Side-chain swaps in an antibody against a Bdellovibrio DUF1871 protein

The target is a DUF1871 domain-containing protein from Bdellovibrio.

Target sequence: MSDQTGYKEVLENLRRYLQHWDPVGVIPNLIKDGHAPSEYDSYAGPLYTLLASGASEEKVEEHLKQCLKYMGLHYVEKRDRAMAKSLHTYFKNSGF

Starting antibody Fv, numbered sequentially along each chain: VH: EVQLLESGGGLVQPGGSLRLSCAASGFTSNLGIDSWVRQAPGKGLEWVSAIIGGGEYTYYADSVKGRFTISRDNSKNTLYLQMNSLRAEDTAVYYCARRYLKSDGIRELWGRGTLVTVSS VL: QSVLTQPPSVSAAPGQKVTISCSGSSSNFDNAQLSWYQQLPGTAPKLLIYDDNKRPSGIPDRFSGSKSGTSATLGITGLQTGDEADYYCGTWDLSLNVYVFGGGTKLTVL

All structures and binding changes described here are computed predictions, with nothing measured in the lab.

The first trial swaps I to G at heavy-chain position 106, which is predicted to be strongly unfavorable for binding. In the starting design, I106 in CDR-H3 rests against target S53 and G54, while the glycine variant cannot be placed reliably on the target. Glycine removes the side chain and frees the backbone, so the cost may lie in loop shape as well as packing. The starting design remains the template, the best design so far and the base for the next swap.

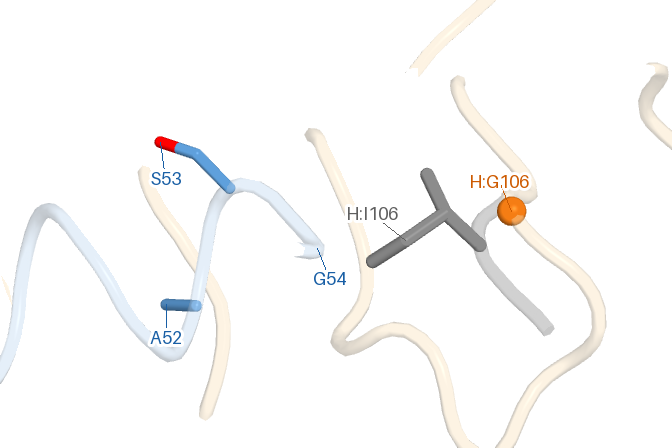
Heavy-chain I to G at position 106, overlaid on the template's pose, with the old residue gray, the new one orange and target A52, S53 and G54 blue. Throughout, dashed lines are the polar contacts of just the one model drawn; the description keeps to bonds found in a majority of the models.

Once I to M is introduced at heavy-chain position 33, the antibody is expected to bind much more loosely. I33 in CDR-H1 fits against target helix residues T49, A52 and S53, but methionine yields no dependable binding arrangement. A compact, branched side chain probably suits this surface better than a long, flexible one. The template keeps I33.

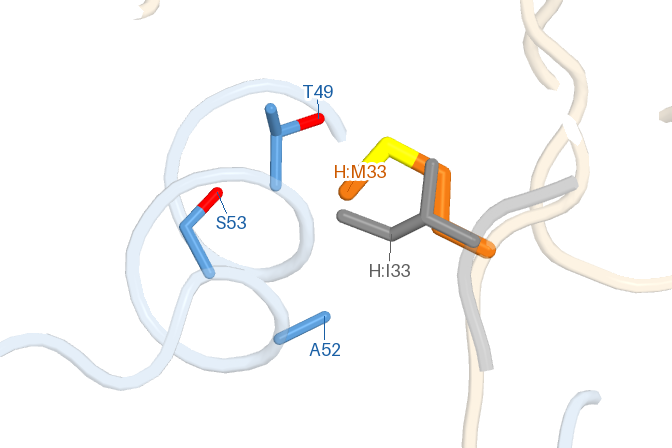
Heavy-chain I to M at position 33, beside target T49, A52 and S53.

With Y to L at heavy-chain position 59, predicted binding weakens. Y59 in CDR-H2 only grazes target G45, P46 and T49, and leucine makes no consistent contact. Light-chain Q33 also loses its hydrogen bond to the target L50 backbone. These small changes do not clearly explain the decline, and Y59 stays.

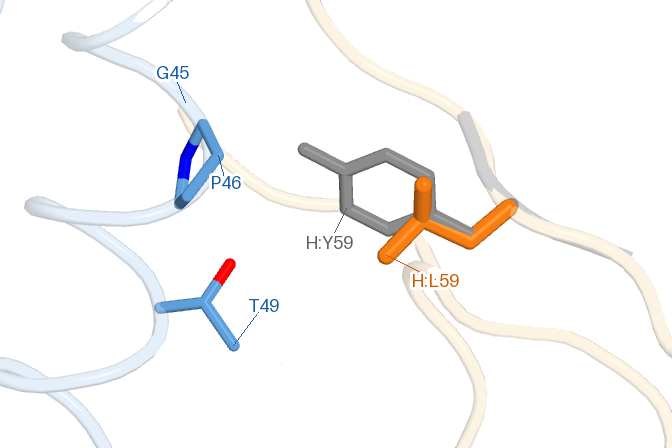
Heavy-chain Y to L at position 59, near target G45, P46 and T49.

Modelling Q to V at light-chain position 33 suggests better binding to the target. Glutamine at this CDR-L1 site lies against target S53 and A55 and hydrogen-bonds to the L50 backbone. Valine keeps the packing and gives up the bond. A short, nonpolar side chain may fill the space without the cost of immobilizing glutamine and stripping away its water. V33 joins the template.

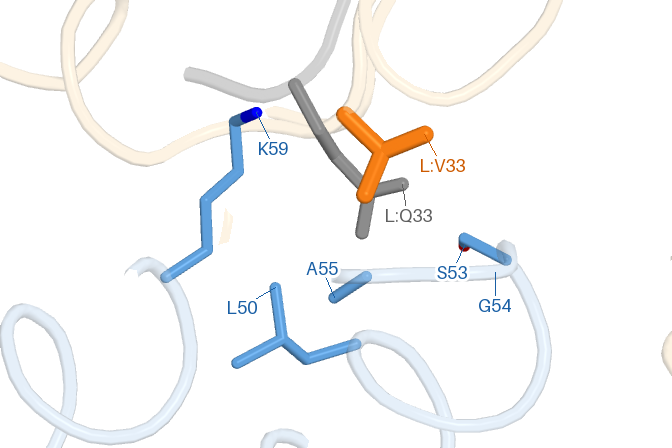
Light-chain Q to V at position 33, with target L50, S53 and A55.

Compared with the template, the variant with D to N at light-chain position 52 ranks lower for predicted binding. D52 in CDR-L2 forms a salt bridge with target K59, whereas asparagine hardly reaches it. Neighboring light-chain D51 loses its own bridge to K59 too. Because the swap preserves size, the missing negative charge is the likely cause. D52 is retained.

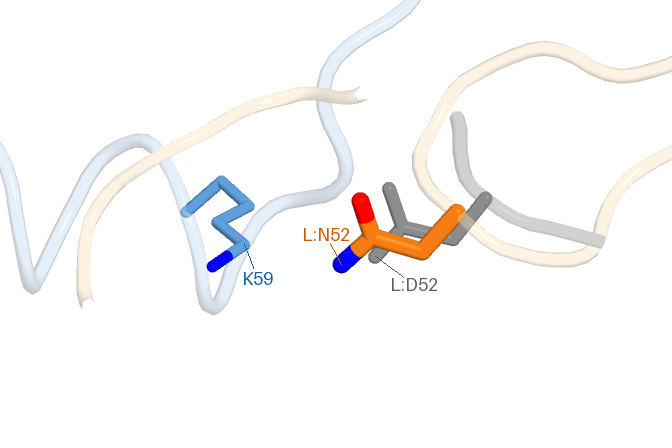
Light-chain D to N at position 52, beside target K59.

For S to N at heavy-chain position 103, the prediction is essentially no change. Serine in CDR-H3 brushes target F96, and asparagine finds no lasting partner. Heavy-chain N30 gains contact with target Y7, to no evident benefit. Position 103 appears peripheral, and the template keeps serine.

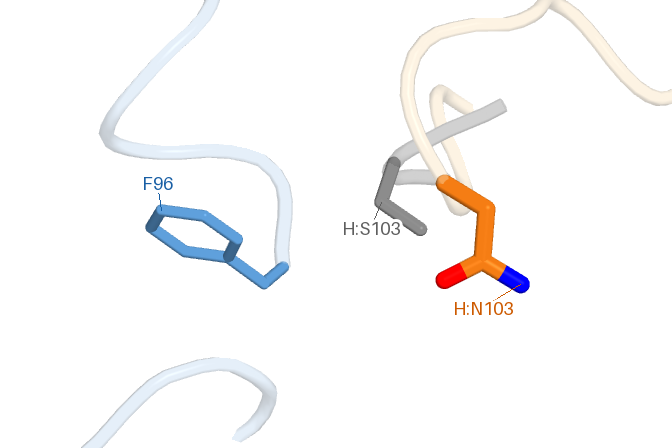
Heavy-chain S to N at position 103, near target F96.

The swap D to L at light-chain position 51 is computed to be highly unfavorable for binding. D51 sits against target A55 and S56, hydrogen-bonds to the S56 backbone and forms a salt bridge with K59. With leucine, the antibody's placement becomes uncertain. Leucine can supply neither polar interaction, which plausibly accounts for the large loss. D51 stays.

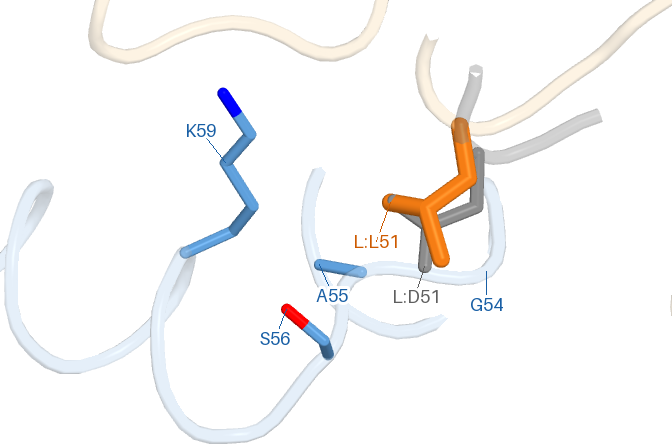
Light-chain D to L at position 51, with target G54, A55, S56 and K59.

Once R to F is made at heavy-chain position 99, the modelled antibody binds more loosely. R99 in CDR-H3 leans on target S53 and hydrogen-bonds to its backbone, while phenylalanine holds no stable contact. Elsewhere, heavy-chain L101 loses target K92 and heavy-chain N30 gains target Y7. The ring probably cannot replace arginine's reach and hydrogen-bond donors, so the swap is dropped.

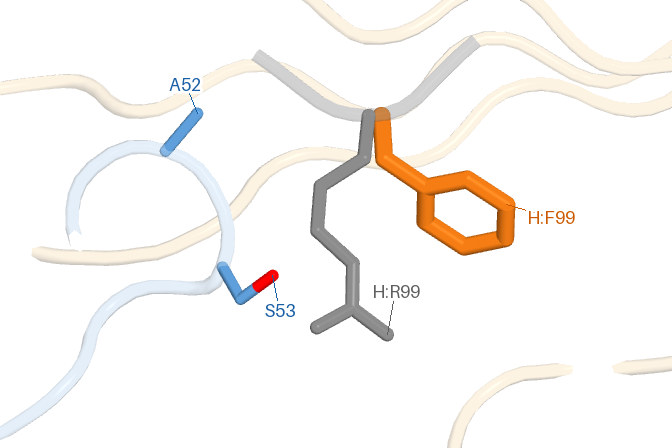
Heavy-chain R to F at position 99, beside target A52 and S53.

With two heavy-chain swaps together, L to F at position 31 and L to V at position 101, predicted binding improves. In CDR-H1, L31 touches target Y7, V10, S94 and G95. Phenylalanine keeps V10 and S94 and trades the others for the aromatic Y90 and F91. In CDR-H3, valine keeps leucine's contact with target F91 and exchanges K92 for A52.

Heavy-chain N30 also gains packing with target G6 and Y7 and a backbone hydrogen bond to Y48, while heavy-chain I106 leaves target S53 and G54. The loops may settle better around target F91, though this trial alone cannot divide the credit. Both swaps enter the template.

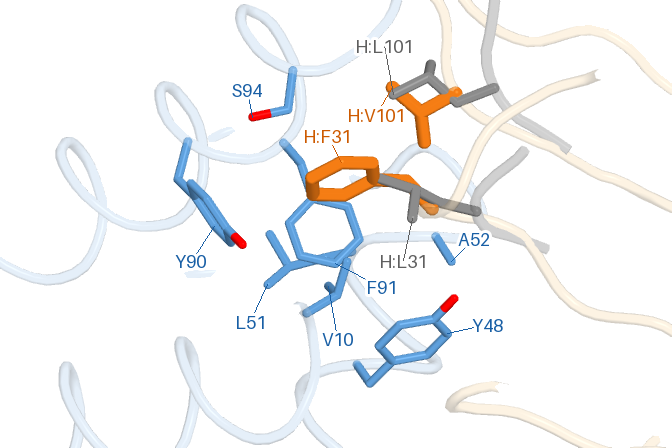
Heavy-chain L to F at position 31 and L to V at position 101, with target V10, A52, Y90, F91 and S94.

Evaluating I to T at heavy-chain position 52 predicts poorer binding. I52 in CDR-H2 spans target G45 and Y48. Threonine reaches only Y48, and heavy-chain I33 loses contact with target T49. A polar hydroxyl may be poorly suited to this packing site. The template keeps I52.

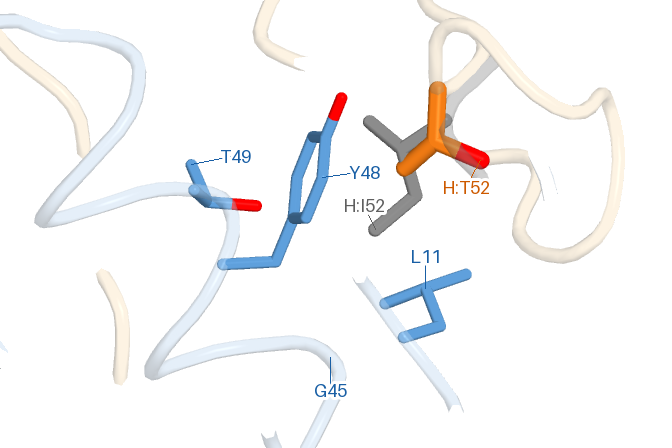
Heavy-chain I to T at position 52, with target G45, Y48 and T49.

Against the template, the variant with F to K at heavy-chain position 31 ranks higher for predicted binding. Lysine retains contact with target V10, F91 and S94, exchanges Y90 for G95, and adds hydrogen bonds to the backbones of F91, K92 and S94. These lie where a target helix ends, so lysine's amino group plausibly caps exposed carbonyls while its carbon chain supplies packing.

Nearby, heavy-chain T28 gains contact with target F96, and heavy-chain S29 and N30 bond to the target backbone at F96 and G6, respectively. N30 stops packing against G6, and heavy-chain R72 loses a hydrogen bond to target Y7. K31 is carried forward.

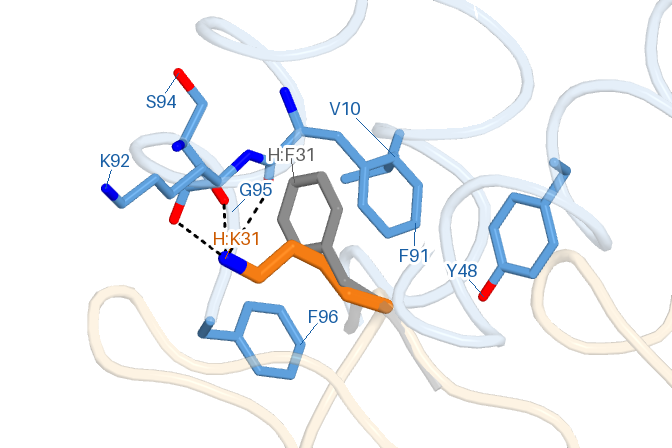
Heavy-chain F to K at position 31, with target V10, F91, K92, S94 and G95.

For I to V at heavy-chain position 52, the expected result is little change in binding. Valine keeps target Y48 and loses G45, just as threonine does, while heavy-chain I33 gains target S53. Valine and threonine are similar in shape, so their different outcomes suggest that nonpolar character matters more here than reaching G45. With no clear gain, I52 stays.

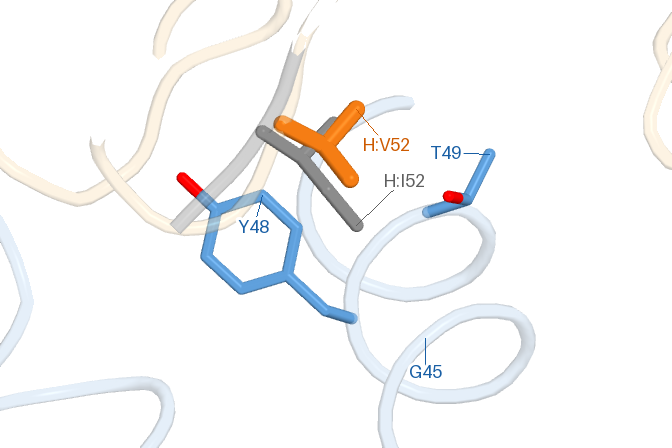
Heavy-chain I to V at position 52, with target G45, Y48 and T49.

The reverse swap V to L at heavy-chain position 101 is predicted to be neutral for binding. Leucine holds target F91 but loses A52. Heavy-chain I106 regains target S53 and G54, and heavy-chain N30 loses target V10. Either side chain seems adequate, hinting that position 31 drove the earlier paired gain, although that site now holds lysine. The template keeps V101.

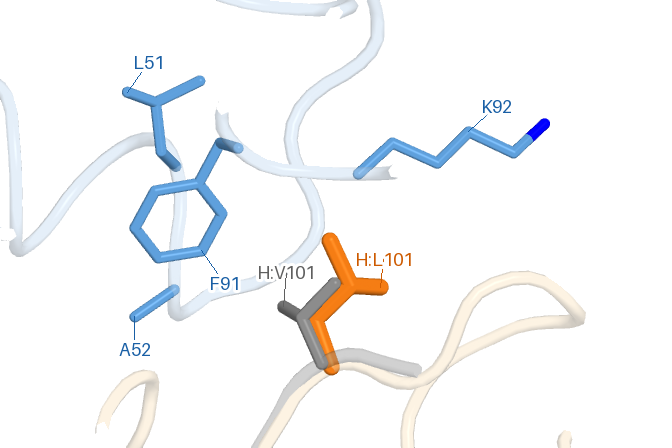
Heavy-chain V to L at position 101, with target L51, A52, F91 and K92.

With S to P at position 29 and Y to R at position 57, both heavy-chain swaps, predicted binding weakens sharply. S29 hydrogen-bonds to the target F96 backbone, whereas proline only skims Y7 and F96. Heavy-chain T28 shifts from target F96 to Y7, and heavy-chain N30 loses its bonds to target G6 and Y48.

In CDR-H2, arginine preserves tyrosine's bond to the target D41 backbone but loses the packing against L11 and G45 and the bond to R15. Proline may distort CDR-H1, and arginine may be repelled by target R15, but their effects cannot be separated. Neither is kept.

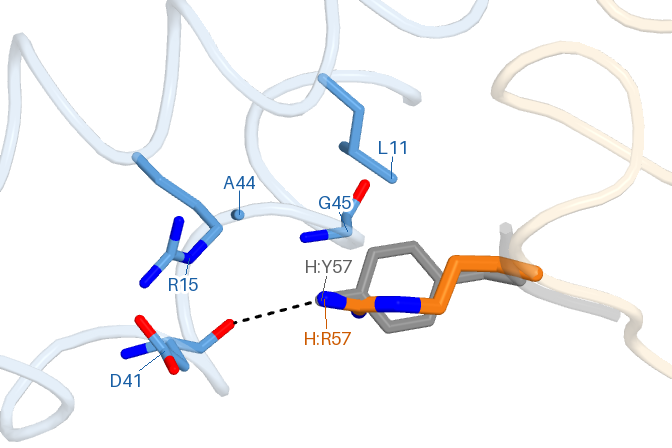
Heavy-chain Y to R at position 57, with target L11, R15, D41 and G45.

Modelling heavy-chain G to A at position 32 together with G to P at position 53 suggests roughly unchanged binding. Alanine preserves glycine's backbone hydrogen bond to target Y48. Proline turns glancing contacts with target Y7, K8, L11 and Y48 into firmer packing against Y7 and Y48. However, heavy-chain K31 loses target V10, heavy-chain I52 loses target G45, and heavy-chain E56 loses its salt bridge to target K8. The gains and losses may cancel, and the template stands.

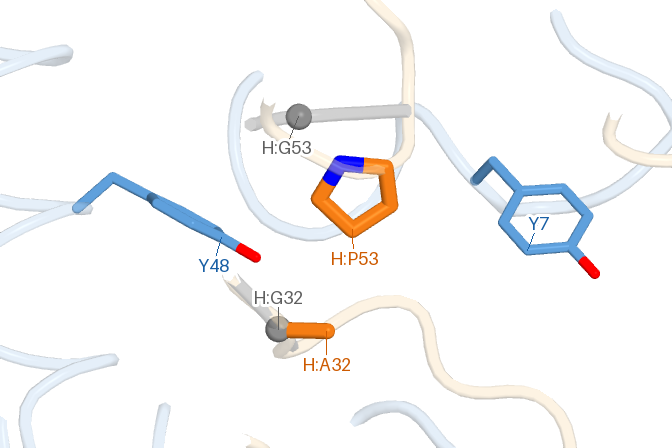
Heavy-chain G to A at position 32 and G to P at position 53, near target Y7 and Y48, with the template overlaid on the variant's pose.

The best design overall carries Q to V at light-chain position 33, L to K at heavy-chain position 31 and L to V at heavy-chain position 101. It ranks far above the start for predicted binding, and its interface is modelled with confidence.

Final sequence: VH: EVQLLESGGGLVQPGGSLRLSCAASGFTSNKGIDSWVRQAPGKGLEWVSAIIGGGEYTYYADSVKGRFTISRDNSKNTLYLQMNSLRAEDTAVYYCARRYVKSDGIRELWGRGTLVTVSS VL: QSVLTQPPSVSAAPGQKVTISCSGSSSNFDNAVLSWYQQLPGTAPKLLIYDDNKRPSGIPDRFSGSKSGTSATLGITGLQTGDEADYYCGTWDLSLNVYVFGGGTKLTVL

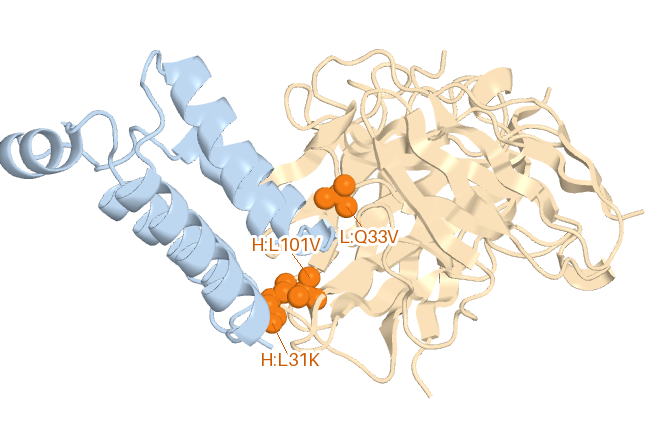
The final complex, with the target pale blue, the antibody pale orange and side chains that differ from the start as orange spheres.

Against this target, the predictions favor lysine at heavy-chain position 31, where it both packs and donates hydrogen bonds to the target backbone around F91 to S94. Along target G45 to A55, they favor branched, nonpolar side chains: isoleucine at heavy-chain 33, isoleucine or valine at heavy-chain 52, and valine at light-chain 33. Either valine or leucine serves at heavy-chain 101, against target F91. The preferred polar anchors are light-chain D51 and D52 facing target K59, and heavy-chain R99 reaching the target S53 backbone.

The predictions argue against removing those charges and against heavy-chain M33, T52, L59, G106 or the pairing of P29 with R57. Extra contacts alone do not guarantee a gain, and a hydrogen bond can be worth giving up when a nonpolar side chain suits the site.